User: The target is coiled-coil-helix-coiled-coil-helix domain-containing protein 7 from Ixodes.

Target sequence: MSPTDAGKSRTRAEKATSQELNNPCLKEQKLSLKCLDDNGYDKEKCTFFFVNYNVCQKFWLSIMKERKGLGIEPALPPPEEREGIKKDRLYKAQKS

Starting nanobody, numbered sequentially: QVQLQESGGGLVQAGGSLRLSCAASEHKVPILAMGWFRQAPGKEREFVAAIYLLMGVEYYADSVKGRFTISRDNAKRTQYLQMSSLKPEDTAVYYCAAADFGSRGLSEDSFKYWGQGTQVTVSS

Computed backbone of the complex, before any changes:
């Protein structure tokens, strides 16, 4: 591949970073795919991972909606903040 | 570190209803999901239902959909399994379980905390 193909192809490292910026559920997605690989693509053995990925997506959409309503940018928190936000919300959810 | 205690098991006639409760000790573990599993004699333990705490999403095994309902009272740190239209094949020891946030992700095998179980017997 020509290195001059501007904007069409990125290095593997750059793709991983872009995925992390835009997909707050990348770990959950990869875990569901790994479960399928580990279990001969038996979807029934991996249902918990699929639900986990879906719940992750719903959670971050709710966080983005909340931040947009408060005028906070970026609406999707940067990767370094995500673990702390998720832990705080889990703690609050189980206490209220 | 999280202690779970089930209650509410017993003998019930087919077609009947029963409500199981699971109380959790006070703890600081960030819990991702609370669930119910069951094991009949001579069979493998199987998933029944779970509630994910982030968004309150409920998930059920196909064998119990429409008949069982999971719910949670956060103030009491208690979850419930309401069982209706019970069948003899629902006879099992029912276990309450919790999955923490953990770095390993969530799977049916990542429930780390388990109660001692409560017997449910459905007579025909």
């Amino acid at each position: 591949m020509s290195p001059t193909d501007a904007g069409k192809s990125r290095t593997r490292a750059e793709k991983a970073t872009s995925q992390e910026l835009n997909n707050p559920c990348l770990k959950e997605q990869k875990l569901s795919l790994k479960c399928l690989d580990d279990n001969g693509y038996d979807k029934e053995k991996c249902t918990f991972f699929f639900v986990n990925y879906n719940v992750c997506q719903k959670f971050w959409l709710s966080i983005m909606k909340e931040r947009k309503g408060l005028g906070i940018e970026p609406a999707l928190p940067p990767p370094e903040e995500r673990e702390g936000i998720k832990k705080d919300r889990l703690y609050k959810a189980q206490k209220s | 570190q999280v202690q779970l205690q089930e209650s509410g098991g017993g003998l019930v006639q087919a077609g009947g209803s029963l409500r199981l409760s699971c109380a959790a000790s006070e703890h600081k573990v960030p819990i991702l999901a609370m669930g119910w599993f069951r094991q009949a004699p001579g069979k493998e333990r199987e998933f029944v239902a779970a509630i994910y705490l982030l968004m309150g999403v409920e998930y059920y095994a196909d064998s119990v959909k429409g008949r069982f309902t999971i719910s949670r009272d956060n103030a009491k740190r208690t979850q419930y399994l309401q069982m209706s239209s019970l069948k003899p094949e629902d006879t099992a020891v029912y276990y309450c379980a919790a999955a923490d946030f953990g770095s390993r992700g969530l799977s049916e095998d990542s429930f780390k905390y388990w109660g001692q179980g409560t017997q449910v017997t459905v007579s025909s």

Advisor: All the structures and binding effects that follow come from prediction, not from laboratory measurement.

User: Would ordering E108P give me a better binder than I have now?

Advisor: No, a worse one is predicted. Glu108 in the binder's CDR3 only grazes the target's Phe48, yet with proline the model cannot place the binder reliably. Proline restricts the backbone, which may not suit the loop as it stands.

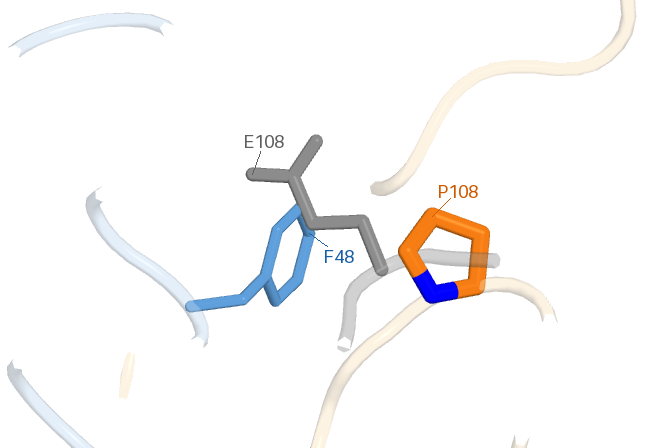
E108P beside the target's Phe48, with the old side chain gray, the new one orange and target residues blue. In every panel, a dashed line is a polar contact in that particular model; the text counts only contacts that most of the models share.

User: For the variant with both L106Y and E108P, which way does binding move?

Advisor: Upward, in the prediction, making this the incumbent. In CDR3, Leu106 lay against the target's Phe48 and Asn52, whereas Tyr106 brushes the target's Leu31. Pro108 now rests on the target's Phe49, and the binder's Pro30 gains contact with the target's Leu90. Since E108P alone fared worse, the tyrosine seems necessary, though it may work only alongside the proline.

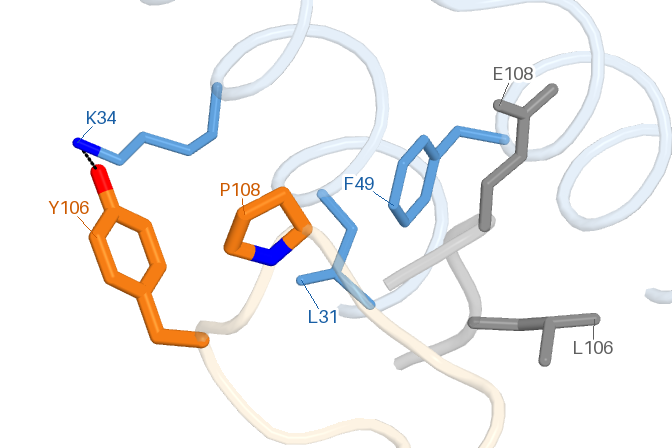
L106Y and E108P with the target's Leu31, Lys34 and Phe49.

User: If we introduce G105Y, should we expect the binder to improve?

Advisor: No, expect no meaningful difference. Gly105 in CDR3 skims the target's Leu31, and tyrosine finds no lasting partner. The binder's Tyr59 gains the target's Phe48 while its Pro30 loses Leu90, perhaps an even trade. The incumbent stays.

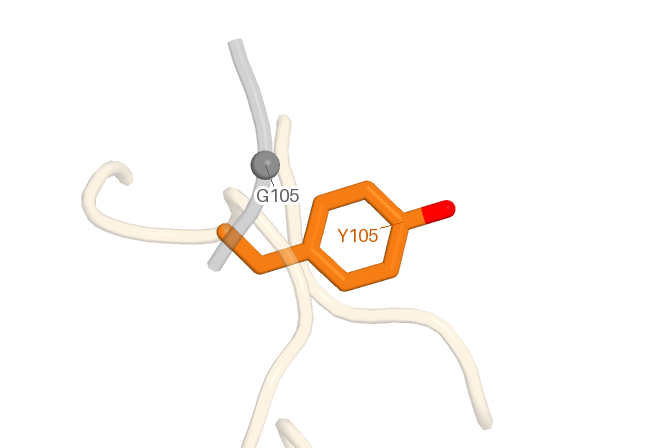
G105Y, with no target residue near enough to draw.

User: What outcome would you anticipate from D109V?

Advisor: A predicted decline. Asp109 in CDR3 has only a glancing contact with the target's Phe49, and valine leaves the pose uncertain. So faint a contact explains little; the aspartate may support the loop's shape.

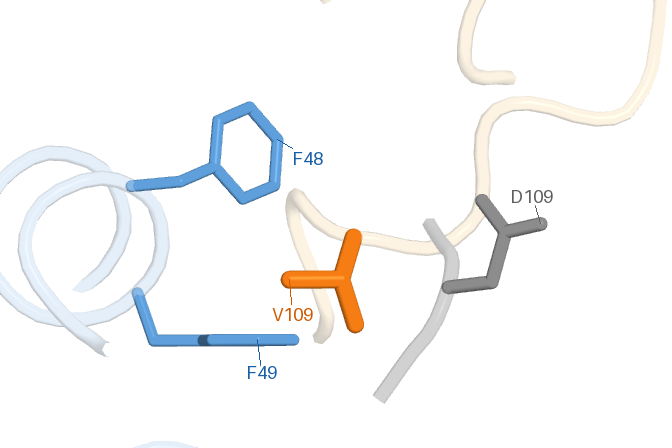
D109V near the target's Phe48 and Phe49.

User: Would ordering P108F give me a better binder?

Advisor: No, it is computed to be worse. The binder's Pro108 sits against the target's Phe49, while phenylalanine merely grazes Phe48. With Tyr106 present, the compact, rigid ring apparently fits better than a large aromatic one.

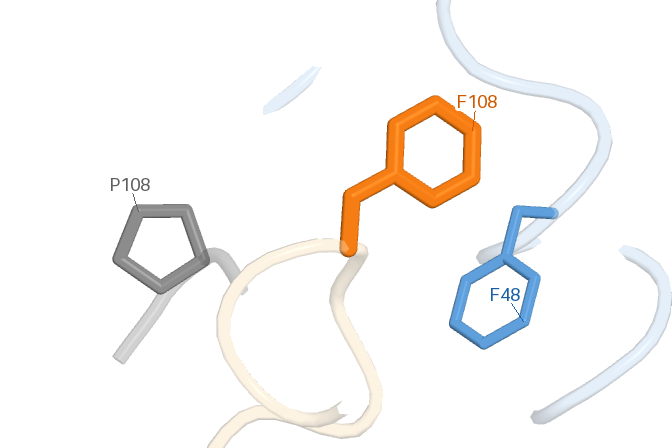
P108F with the target's Phe48.

User: In which direction do L53F and S107T together take binding?

Advisor: Downward, by prediction. Leu53 in CDR2 lightly touches the target's Ala93 and Gln94, and Ser107 in CDR3 its Phe49. With both enlarged, no dependable pose emerges. Crowding is possible, but neither change can be singled out.

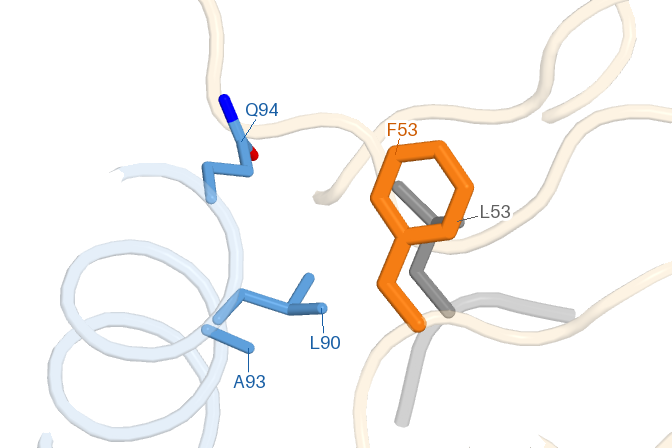
L53F with the target's Leu90, Ala93 and Gln94.

User: Should we expect an improvement from Y59D?

Advisor: No, expect a steep decline. Tyr59 in CDR2 covers the target's Thr47 and Val51, and with aspartate the model finds no convincing arrangement. A short, charged side chain is probably a poor substitute for a ring on this largely nonpolar surface.

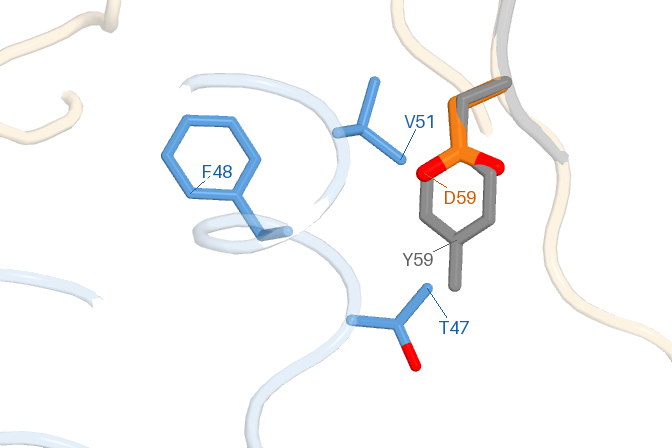
Y59D with the target's Thr47, Phe48 and Val51.

User: If you tried I31L, what would you anticipate?

Advisor: Weaker predicted binding. Ile31 in CDR1 leans on the target's Gln94 and hydrogen-bonds to it through the backbone. With leucine, the binder's placement becomes doubtful. Isoleucine's branch close to the backbone may help hold that bond in position.

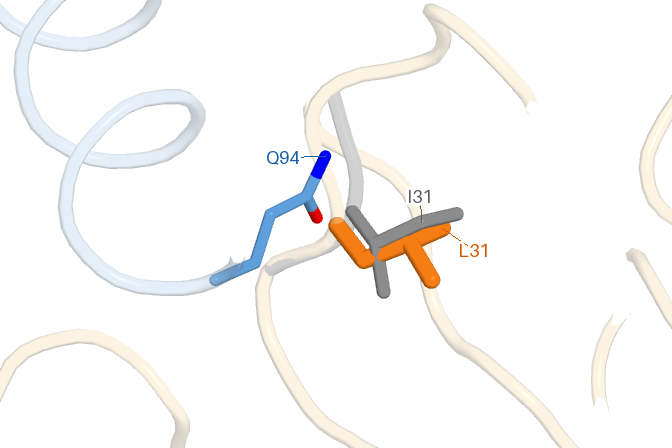
I31L with the target's Gln94.

User: Would Y52F give me a better binder?

Advisor: Yes, a better one is predicted, and it becomes the incumbent. Tyr52 in CDR2 nestles among the target's Phe48, Val51, Asn52 and Val55, hydrogen-bonding to the backbone of Phe48. Phenylalanine gives up the bond but keeps all four neighbours, and the binder's Met55 gains the target's Val55. The hydroxyl's bond may not have repaid the cost of burying a polar group.

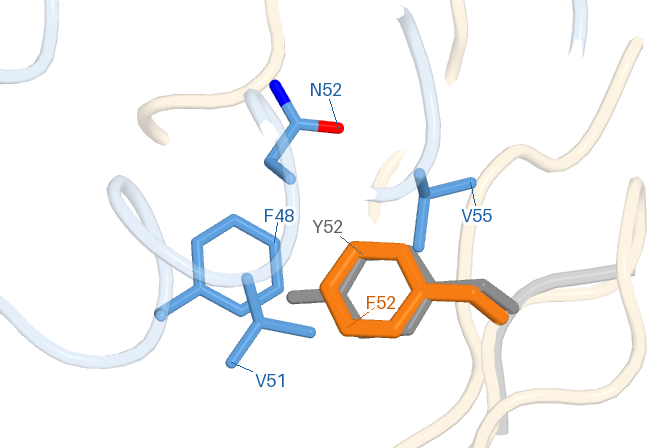
Y52F with the target's Phe48, Val51, Asn52 and Val55.

User: For the L32Y variant, which way does binding go?

Advisor: Sharply downward in the model. Leu32 in CDR1 lightly touches the target's Asn52, Lys86 and Leu90; tyrosine instead brushes Phe48 and Asn52. The binder's Pro108 picks up the target's Phe49, but its Pro30 loses Leu90. The large ring probably shifts how the binder sits.

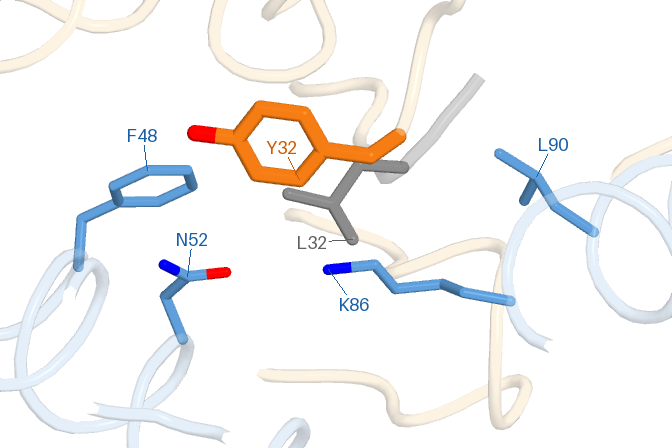
L32Y with the target's Phe48, Asn52, Lys86 and Leu90.

User: If we introduce L32I, should the binder improve?

Advisor: No, expect a decline. Isoleucine presses more firmly on the target's Leu90, and the binder's Asp62 no longer sits near the like-charged target Glu44. However, the binder's Val29 loses its backbone hydrogen bond to the target's Gln94, and Tyr106 loses the target's Leu31. Both substitutions at 32 disturb other contacts, suggesting that leucine's shape matters.

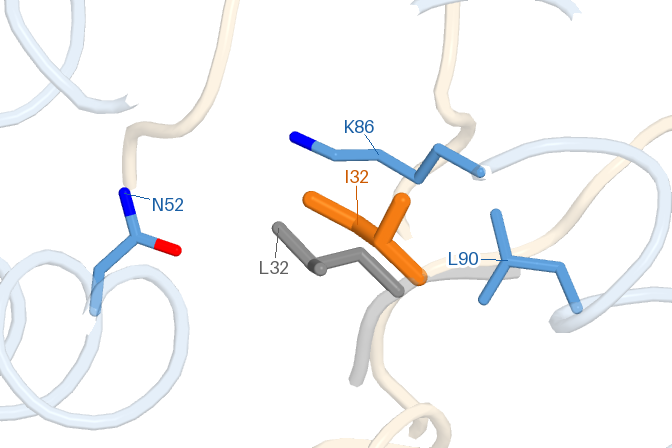
L32I with the target's Asn52, Lys86 and Leu90.

User: What would you anticipate from P30I?

Advisor: A predicted improvement, giving a new incumbent. Pro30 in CDR1 meets the target's Lys87, Leu90 and Tyr91, while isoleucine keeps only Leu90, so the local contacts don't explain the gain. A freer backbone may help. The binder's Asp62 also ends up clear of the target's Glu44, although that did not rescue L32I.

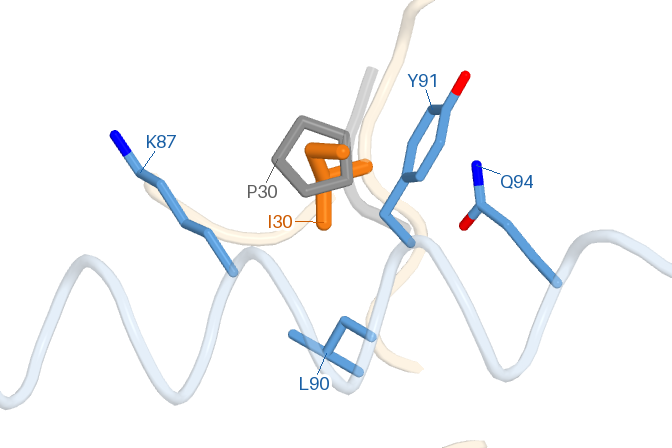
P30I with the target's Lys87, Leu90, Tyr91 and Gln94.

User: Would ordering A99I with S107G give me a better binder?

Advisor: No, a much worse one is predicted. In CDR3, Ala99 lies against the target's Phe48 and Ser107 skims its Phe49. The double variant has no trustworthy pose. Isoleucine could crowd Phe48 and glycine could loosen the loop, but this variant cannot separate the two.

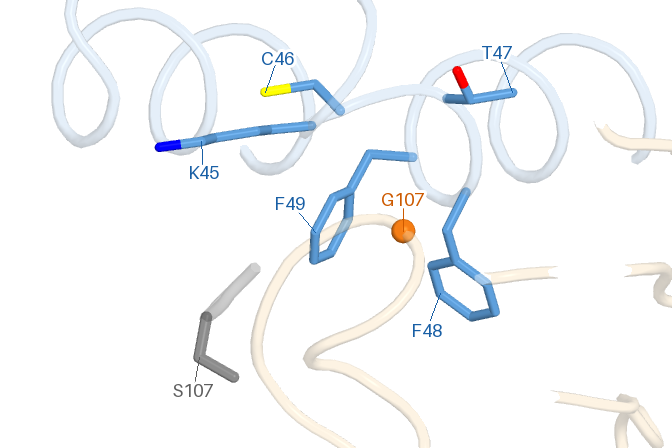
S107G with the target's Lys45, Cys46, Thr47, Phe48 and Phe49.

User: In which direction does M55G move binding?

Advisor: Far downward, as modelled. Met55 in CDR2 stretches across the target's Lys58, Phe59 and Ser62. Glycine has no side chain to cover that patch, which likely explains why the model no longer settles on a pose.

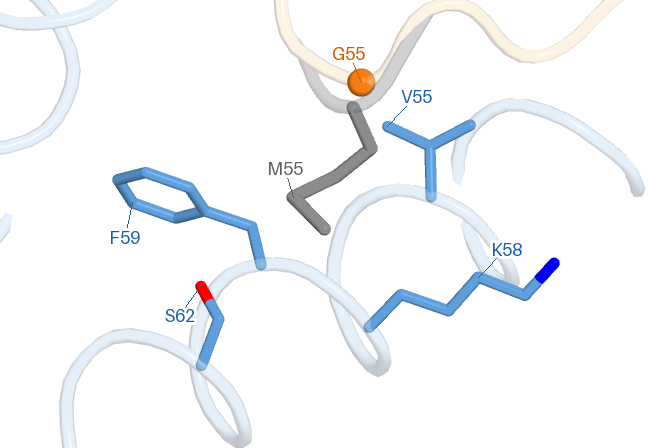
M55G with the target's Val55, Lys58, Phe59 and Ser62.

User: Should we expect S107G alone to improve the binder?

Advisor: No, expect a decline. Serine and glycine both just skim the target's Phe49, so contacts offer no explanation; extra loop flexibility might. The drop is smaller than with A99I included, suggesting that isoleucine added a cost of its own.

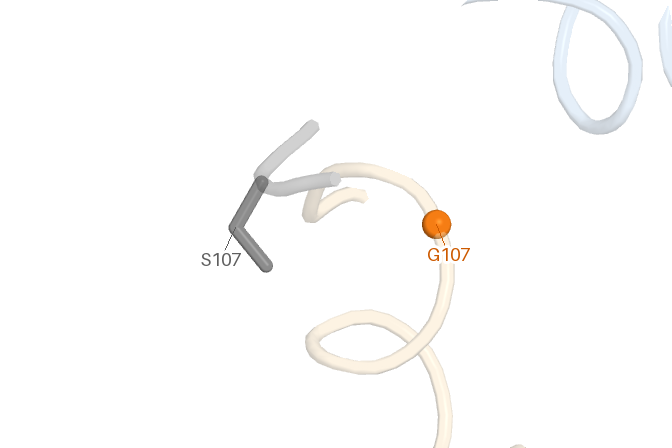
S107G, with no target residue close enough to show.

User: If you tried M55N, what would you anticipate?

Advisor: A large predicted decline. Asparagine hydrogen-bonds to the backbone of the target's Val55 but abandons methionine's contacts with Lys58, Phe59 and Ser62. The binder's Leu54, Ala99 and Tyr106 also lose the target's Arg89, Phe48 and Lys34, respectively. Together with M55G, this points to a need for a long, nonpolar side chain.

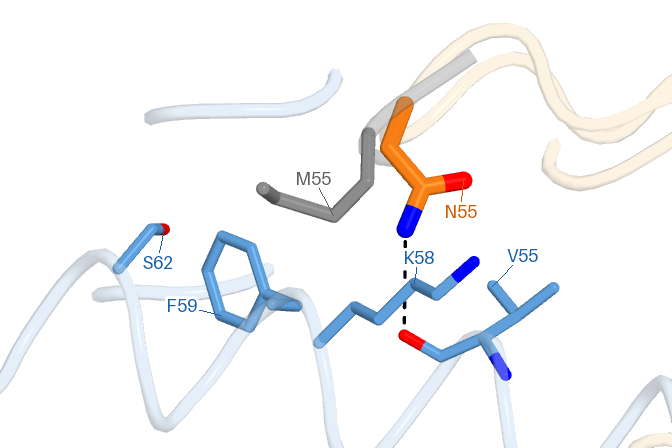
M55N with the target's Val55, Lys58, Phe59 and Ser62.

User: Which design comes out best overall?

Advisor: The one carrying P30I, Y52F, L106Y and E108P. It is predicted to bind far better than the starting nanobody, with a confidently modelled interface.

Its sequence: QVQLQESGGGLVQAGGSLRLSCAASEHKVIILAMGWFRQAPGKEREFVAAIFLLMGVEYYADSVKGRFTISRDNAKRTQYLQMSSLKPEDTAVYYCAAADFGSRGYSPDSFKYWGQGTQVTVSS

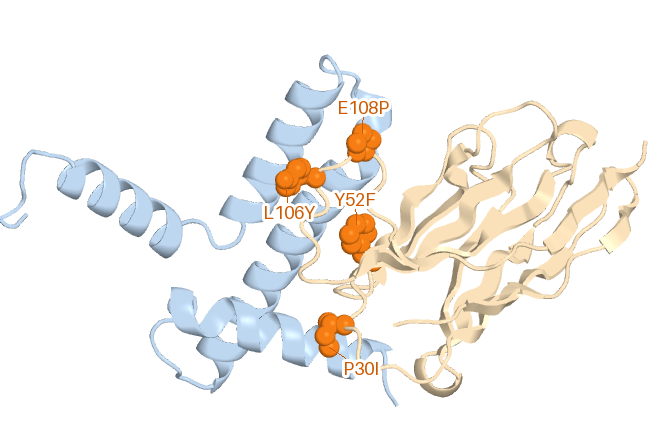
The whole final complex, with the target pale blue, the binder pale orange and the changed side chains as orange spheres.

User: What does this target want from a binder?

Advisor: The predictions favor nonpolar cover of its helices. Around the target's Phe48, Val51 and Val55, that means rings at binder positions 52 and 59, with phenylalanine preferred to tyrosine at 52, supported by Val57, a small Ala99 and Phe111. The target's Phe59 suits the binder's long Met55 and neighbouring Leu54.

The target's Leu90 is enclosed by the binder's Ile30, Leu32, Leu54 and Phe101, while its Gln94 takes backbone hydrogen bonds from the binder's Val29 and Ile31. In CDR3, the favored pairing is Pro108 with Tyr106, which ends up against the target's Leu31 and Lys34.

The predictions argue against short polar replacements at binder positions 55 and 59, glycine at 55 or 107, aromatic bulk at 32 or 108, and valine at 109. They also disfavor swapping isoleucine and leucine at 31 or 32, where shape appears to count as much as hydrophobicity.